Researcher: The target is the UPF0758 protein YfjY from Escherichia coli.

Target sequence: MMEQSLIPQTPVLPLTAQRTVKRALTLLDRHLRETGVAFTSTQAARDWLKLKMAGLEREEFMMLYLNQQNQLIAHETLFAGSISSTEVHPREVVKRALYFNAAAVILAHNHPSGDTTPSQADKTITQRLVQALQLVDIRVPDHLIVGGRQIYSFAEHGLL

Starting nanobody: EVQLVESGGGLVQPGGSLRLSCAASGFTFKNFFFSWVRQAPGKGLEWIGRIFTDGHAIYNPSLESLVTISRDNSKNTLYLQMNSLRAEDTATYYCAREYPFILSDDLGFDYWGQGTTVTVSS

Co-folded model of the target and the binder:
């Protein structure tokens, strides 16, 4: 339960800007569906993550579920709040990945500060989730950290 | 233009089986998720299930034992197999293209078929 739940959370953006962001996300989804491109290798995928996560005021940890062709089939916010202050349960991650019949999972989260440098908590949770998913033959191709207009890739920096 | 056309409805006896089809055109069928949805006379819409691009399907738990959704990407066709039909399965059945499920927080359907009617009666 969030401590600030007495008032519904609203985006910081004006309503007009919220509609524009939603429109942009819709257009990117249509593009990915119509072209069938792999989610991990396109600028559209990185643009989507920036639109979805760059303006968040708190950390959110997201799972991106992929099929055998690395096409995005679903996404879920697994938790909100700092990684050190929330519980991430590998059992639940595995259960959700199997529900979608995912062949691979990309991890994503944001740093509201804009600094994309991975924390030790980020590295530790990544290792745990990779190990759990490997037991059920689900790949983790990357962990992406969104900070402002920047994206940090664990894979590009040899951490995966 | 995007088109979805259901077929295969009709009159069936209780305990019988029926296979509905949904022919799609005007878009790259293999890249989209689809749902089957039904509406019994005088009632609201009831979601039956969703099928992903790889053929994996998830179902409304109350219907899971009665239905199977499949797709043939080479024929641009979606199927709904229904078994052990009961009078309460009498409804108009629709196929719908999902939009935009995976990039937004809202589940929605941007294109619907006209529906095919299934009547289960003795």
């Amino acid at each position: 339960m969030m401590e600030q739940s007495l008032i519904p959370q609203t985006p910081v953006l004006p309503l007009t800007a919220q509609r524009t962001v939603k429109r942009a996300l819709t257009l990117l989804d249509r593009h990915l569906r119509e072209t069938g491109v792999a989610f991990t290798s396109t600028q559209a995928a990185r643009d989507w993550l920036k639109l979805k996560m760059a303006g968040l005021e708190r950390e959110e940890f997201m799972m991106l579920y992929l099929n055998q062709q690395n096409q995005l089939i679903a996404h879920e916010t697994l938790f909100a709040g700092s990684i050190s202050s929330t519980e991430v349960h590998p059992r639940e991650v595995v259960k959700r990945a199997l529900y979608f019949n995912a062949a691979a999972v990309i991890l994503a989260h944001n740093h509201p500060s804009g600094d994309t440098t991975p924390s030790q908590a980020d590295k530790t949770i990544t290792q745990r989730l990779v190990q759990a998913l490997q037991l059920v033959d689900i790949r983790v191709p990357d962990h992406l950290i969104v900070g402002g207009r920047q994206i940090y890739s664990f894979a590009e920096h040899g951490l995966l | 233009e995007v088109q979805l056309v259901e077929s295969g409805g009709g009159l069936v006896q209780p305990g019988g089986s029926l296979r509905l089809s949904c022919a799609a055109s005007g878009f790259t069928f293999k890249n989209f998720f689809f749902s089957w949805v039904r509406q019994a006379p005088g009632k609201g819409l009831e979601w039956i299930g969703r099928i992903f691009t790889d053929g994996h399907a998830i179902y409304n738990p109350s219907l899971e034992s009665l239905v199977t959704i499949s797709r043939d990407n080479s024929k641009n066709t979606l199927y709904l197999q229904m078994n052990s039909l009961r009078a309460e399965d009498t409804a108009t059945y629709y196929c719908a293209r999902e939009y935009p499920f995976i990039l937004s927080d809202d589940l929605g359907f941007d294109y619907w078929g006209q529906g095919t009617t299934v009547t289960v009666s003795s």

Modeller: Every structure and binding outcome discussed here is computed, not measured.

Researcher: Take Thr53→Gln/Leu103→Lys in the binder. Thr53, in CDR2, hydrogen-bonds to target Asn67, while Leu103, in CDR3, rests against target Leu28, Asp29 and Trp48. What is the predicted consequence for engagement?

Modeller: Probably far weaker engagement, with no reliable binding pose. Lysine may put a charge where a hydrophobic side chain fits, but this design cannot separate the two mutations.

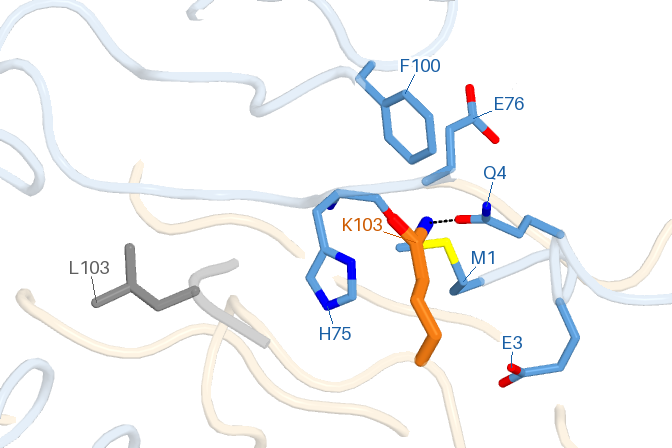
Leu103→Lys near target His75, Glu76 and Phe100, with the old binder overlaid on the new pose, the old side chain gray, the new one orange and target residues blue. In every panel, a dashed line is a polar contact in that particular model; the text counts only contacts that most of the models share.

Researcher: CDR2's Asp54 only grazes target Asn101. Would Asp54→Tyr bind better or worse than the working design?

Modeller: Far worse, by prediction, and its placement is uncertain. The ring may be too bulky for this turn, though the faint original contact does not explain the loss.

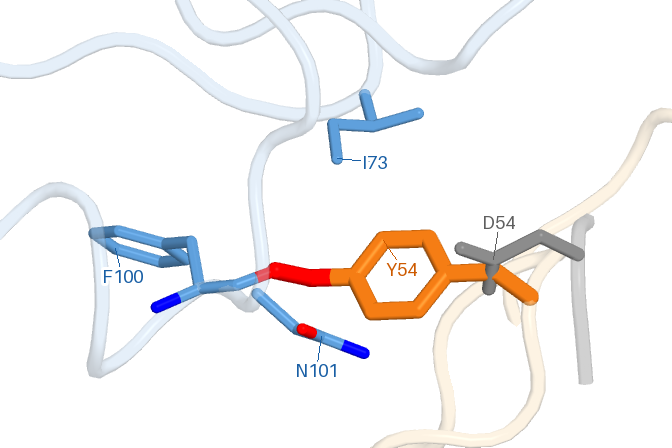
Asp54→Tyr with target Ile73, Phe100 and Asn101.

Researcher: In CDR3, Tyr99 lies against target Thr26, and Leu103 against target Leu28, Asp29 and Trp48. True or false: Tyr99→Phe/Leu103→Ile binds about as well as the working design?

Modeller: False; predicted binding is far worse, with no dependable pose. The missing hydroxyl, isoleucine's branching near the backbone, or both could be responsible.

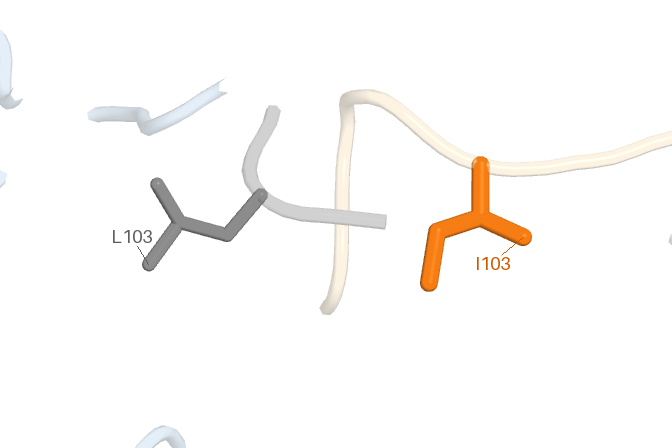
Leu103→Ile, with the old binder overlaid on the new pose and no target residue near enough to draw.

Researcher: CDR1's Phe33 contacts target Ile73. What does Phe33→Leu do to engagement?

Modeller: Probably little, so Phe33 stays. Leucine just brushes target Arg33. As the pose shifts, binder Thr28 hydrogen-bonds to target Glu34 and binder Pro100 meets target Arg30, perhaps compensating as binder Tyr99 leaves target Thr26.

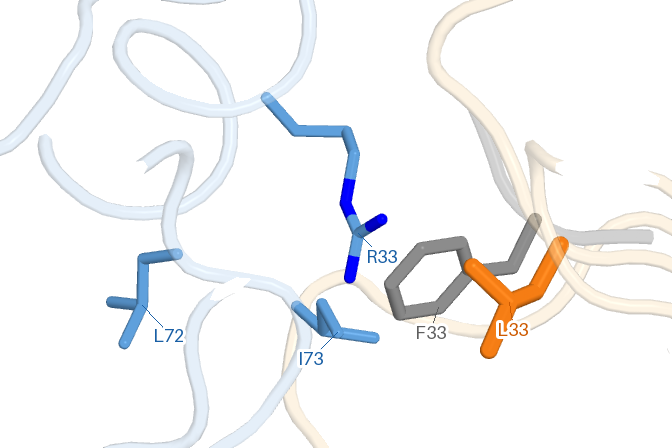
Phe33→Leu with target Arg33, Leu72 and Ile73.

Researcher: CDR1's Asn31 leans on target Arg33, hydrogen-bonds to it through its own backbone, and also bonds to the backbone of target Arg33 and Glu34. Is Asn31→Gln better or worse?

Modeller: Neither; predicted binding is about the same, and Asn31 stays. Glutamine keeps the packing and its own backbone bond but loses the others. Binder Phe32 and Phe101 leave target Glu34 and Ala74, respectively, which new backbone bonds from binder Phe101 and Ile102 to target Asp29 may offset.

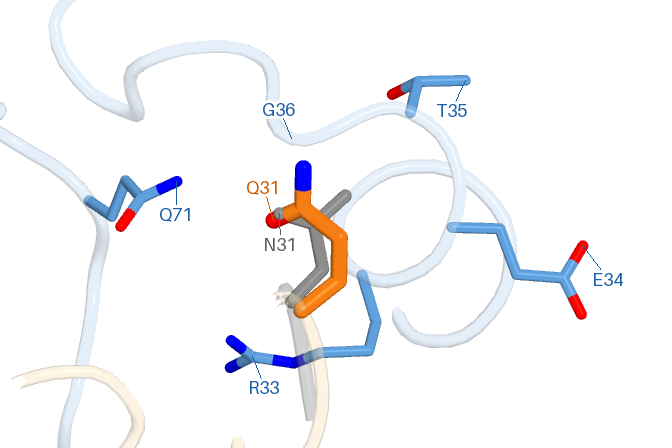
Asn31→Gln with target Arg33, Glu34 and Gln71.

Researcher: CDR3's Ser104 lightly touches target His75. True or false: Ser104→Tyr leaves binding about equal?

Modeller: False; it is predicted to bind worse and cannot be placed reliably. The loop may need a small residue here.

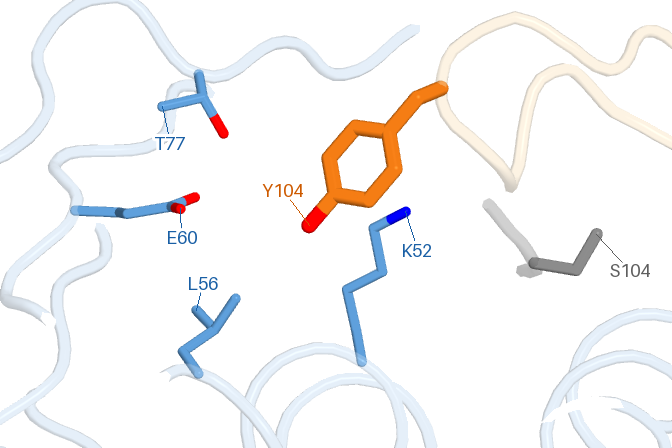
Ser104→Tyr near target Lys52, Leu56, Glu60 and Thr77, with the old binder overlaid on the new pose.

Researcher: CDR3's Asp105 forms a salt bridge with target Lys52. Predict the consequence of Asp105→Glu.

Modeller: Probably far weaker engagement, with no trustworthy pose. The charge is unchanged, so the extra methylene may spoil the geometry of the bridge or the loop.

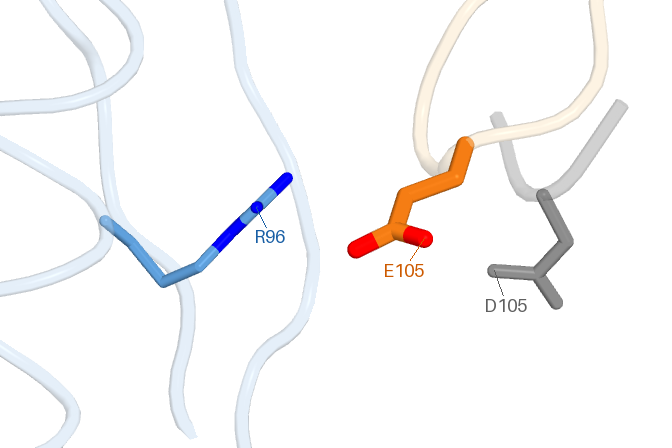
Asp105→Glu near target Arg96, with the old binder overlaid on the new pose.

Researcher: Would Leu103→Lys alone, at the CDR3 position contacting target Leu28, Asp29 and Trp48, bind better or worse?

Modeller: Far worse in the prediction, again without a clear pose. Lysine is enough to do the damage, plausibly because burying its charge is costly even beside target Asp29. The separate effect of Thr53→Gln remains unknown.

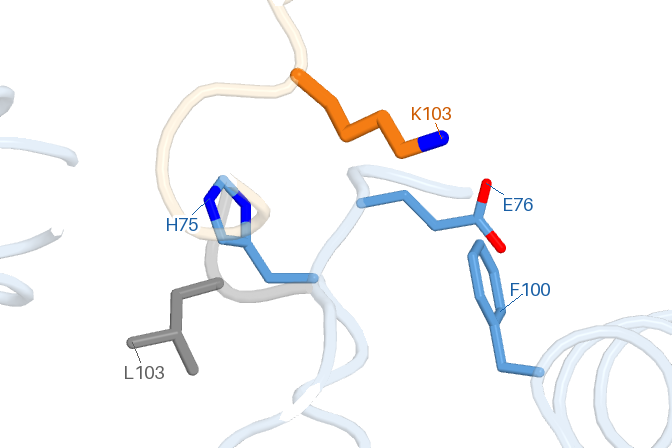
Leu103→Lys near target His75, Glu76 and Phe100, with the old binder overlaid on the new pose.

Researcher: CDR3's Ile102 sits against target Arg33 and Leu72. True or false: Ile102→Ala and the working design bind about equally?

Modeller: True, as modelled, so it is not adopted. In a shifted pose, alanine contacts target Leu25, Asp29 and Trp48, and its backbone bonds to target Asp29 and Lys52. Binder Pro100 and Leu103 reach target Arg30 and Thr26, respectively. This rearrangement may make up for the smaller side chain.

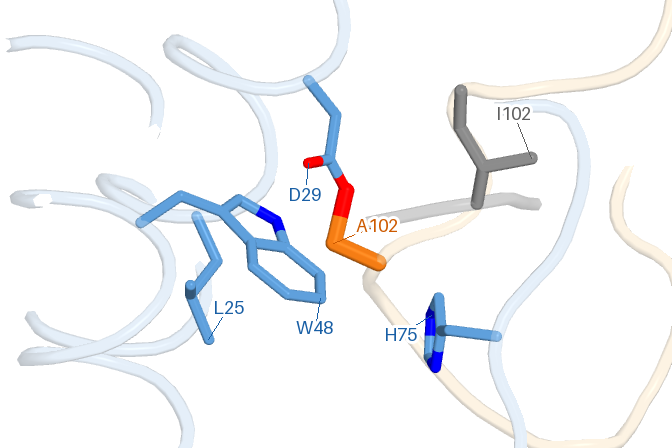
Ile102→Ala near target Leu25, Asp29 and Trp48, with the old binder overlaid on the new pose.

Researcher: Starting from that same isoleucine against target Arg33 and Leu72, what do you predict for Ile102→Leu?

Modeller: Probably stronger engagement, and this becomes the working design. The pose moves, seating leucine against target Leu28, Asp29 and Trp48, with a backbone bond to that tryptophan. Binder Phe101 takes up target Arg33 and Leu72, while binder Phe32 loses target Glu34. Leucine's shape seems to suit this largely hydrophobic patch.

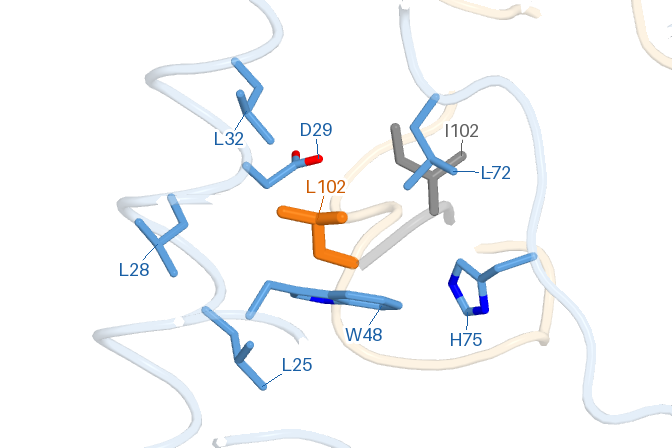
Ile102→Leu near target Leu28, Asp29 and Trp48, with the old binder overlaid on the new pose.

Researcher: With binder Leu102 now on target Leu28, Asp29 and Trp48, would Leu102→His be better or worse?

Modeller: Predicted binding is far worse, and no convincing pose emerges. A rigid, polar ring probably fits poorly where aliphatic side chains are accepted.

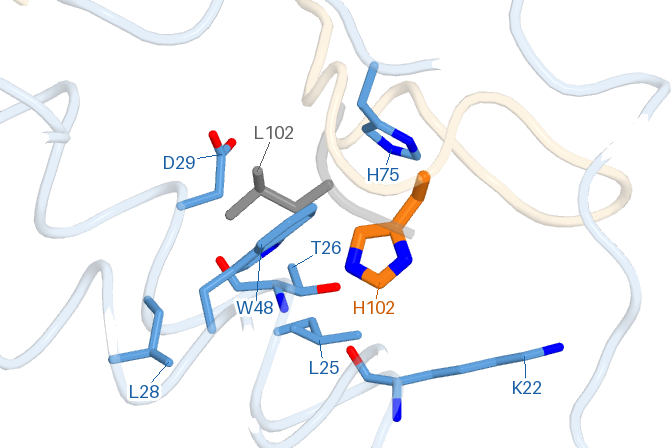
Leu102→His with target Leu25, Leu28, Asp29 and Trp48.

Researcher: CDR1's Asn31 now hydrogen-bonds to the backbone of target Arg33. True or false: Asn31→His leaves binding about equal?

Modeller: False; computed binding is far worse, with uncertain placement. Since glutamine is tolerated in the earlier background, an amide may fit here where a ring does not.

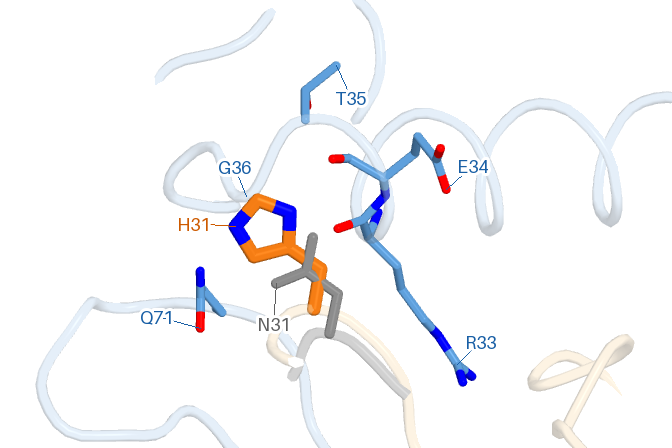
Asn31→His with target Arg33, Glu34 and Gln71.

Researcher: Its CDR1 neighbour Phe32 rests on target Arg33. Predict the consequence of Phe32→Trp.

Modeller: Probably stronger engagement, so Trp32 joins Leu102 in the working design. Tryptophan still lies on target Arg33, while binder Phe101 trades its contact with that arginine for a backbone bond to target Asp29. The broader ring may give the arginine a better stacking surface.

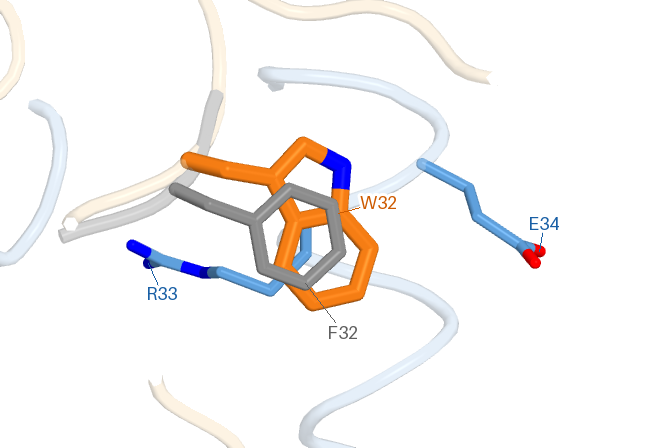
Phe32→Trp with target Arg33 and Glu34.

Researcher: CDR3's Pro100 contacts target Thr26. Would Pro100→Leu bind better or worse than the working design?

Modeller: Worse, by prediction. Leucine's backbone bonds to target Arg33, binder Asn31 and Trp32 engage target Glu34, and binder Asp54 bonds to target Asn101. However, binder Phe52 leaves target Ile73, and binder Tyr99 loses its bond to the target Thr26 backbone and its packing against target Asp29. Those losses may outweigh the gains.

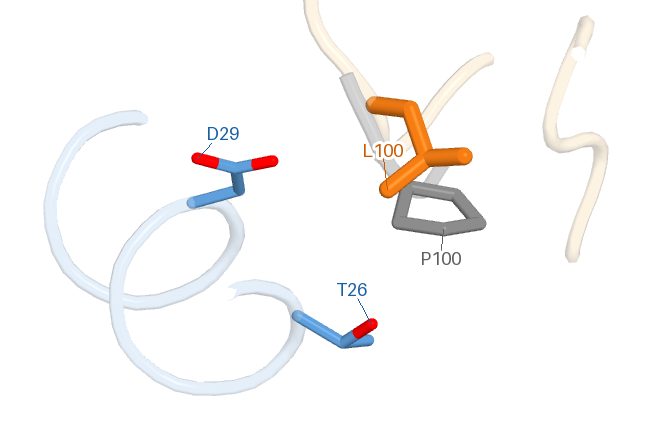
Pro100→Leu with target Thr26 and Asp29.

Researcher: Binder Asn31 touches target Arg33 and bonds to its backbone. CDR2's His56 bonds to the backbone of target Tyr99 and contacts target Phe100 and Asn101. True or false: Asn31→Glu/His56→Ile leaves binding about equal?

Modeller: False; it is expected to bind far worse and has no reliable pose. Either mutation could remove a hydrogen-bond donor to the target backbone, so neither can be singled out.

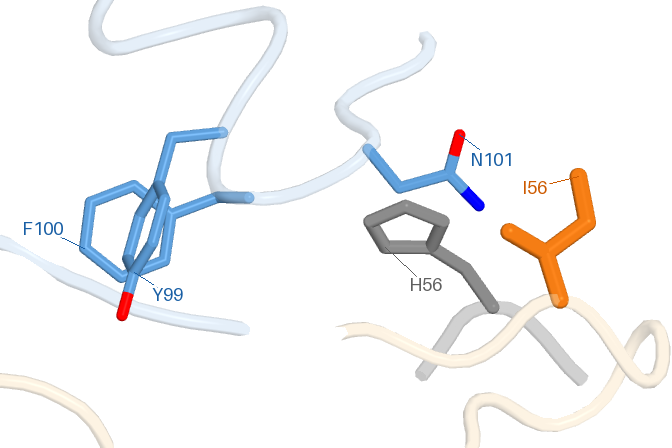
His56→Ile with target Tyr99, Phe100 and Asn101.

Researcher: Binder Tyr99 contacts target Thr26, Asp29 and Arg30, hydrogen-bonding to that arginine and the threonine's backbone. Binder Pro100 also touches target Thr26. What do you predict for Tyr99→Phe/Pro100→Leu in CDR3?

Modeller: Probably stronger engagement, and both mutations are kept. In a shifted pose, Phe99 lies on target Asp29, while Leu100 nestles against target Arg33, Leu72 and Ile73, its backbone bonding to target Asp29 and His75. Binder Thr28 bonds to target Glu34 and binder Trp32 reaches target Arg30, though binder Phe101 lets go of target Ile73, Ala74 and His75. Since Pro100→Leu alone is predicted to hurt, removing the tyrosine hydroxyl may free the loop to accommodate leucine.

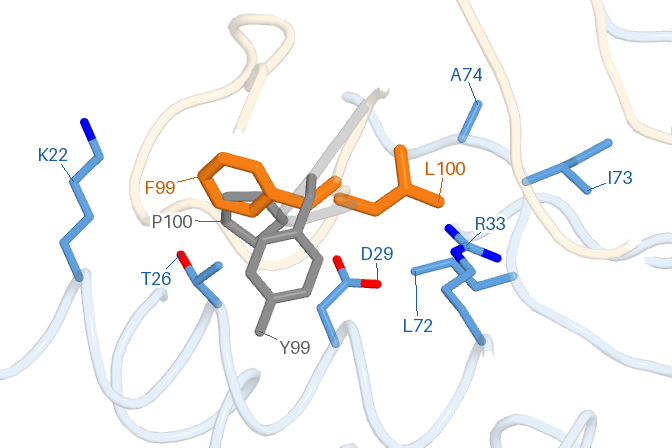
Tyr99→Phe/Pro100→Leu near target Asp29, Arg33, Leu72 and Ile73, with the old binder overlaid on the new pose.

Researcher: Which design is best overall?

Modeller: The one carrying Phe32→Trp/Tyr99→Phe/Pro100→Leu/Ile102→Leu. It is predicted to bind far better than the start, with moderate confidence in the modelled interface.

Its sequence: EVQLVESGGGLVQPGGSLRLSCAASGFTFKNWFFSWVRQAPGKGLEWIGRIFTDGHAIYNPSLESLVTISRDNSKNTLYLQMNSLRAEDTATYYCAREFLFLLSDDLGFDYWGQGTTVTVSS

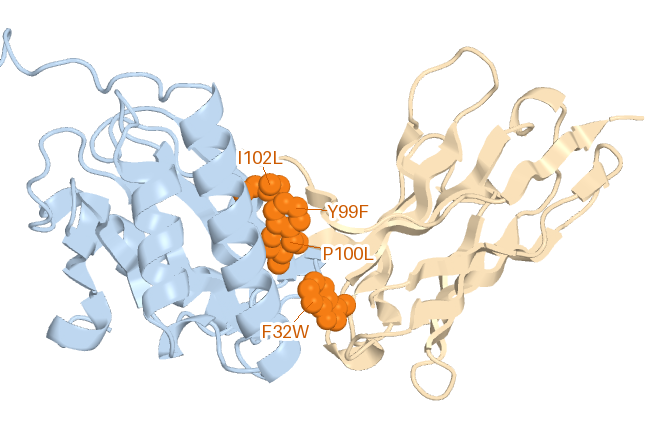
The whole final complex, with the target pale blue, the binder pale orange and the side chains that differ from the start as orange spheres.

Researcher: What does this target want from a binder?

Modeller: The predictions favor a hydrophobic CDR3 stretch from Phe99 to Leu103 that also offers backbone hydrogen bonds. At its centre, binder Phe101 sits among target Leu25, Leu28, Leu32, Phe39, Trp48 and Leu72. Binder Leu100 covers target Leu72 and Ile73, and binder Leu103 meets target Leu25, Leu51 and Lys52. Leucine is preferred at binder position 102, although in the final pose it contributes a backbone bond to target Trp48. These neighbours trade partners as the pose shifts, so they are best judged together.

Around that core, the predictions favor a short acid at binder position 105 for target Lys52, and an amide at 31 and a broad aromatic at 32 for target Arg33. Binder Thr28 bonds to target Glu34, binder Asp110 pairs with target Arg30, and CDR2's Phe52, His56 and Ile58 cover the target surface around Tyr99 and Phe100.

In the binder, they disfavor lysine at 103, histidine at 31 or 102, tyrosine at 54 or 104, glutamate at 105, and leucine at 100 while position 99 is still tyrosine.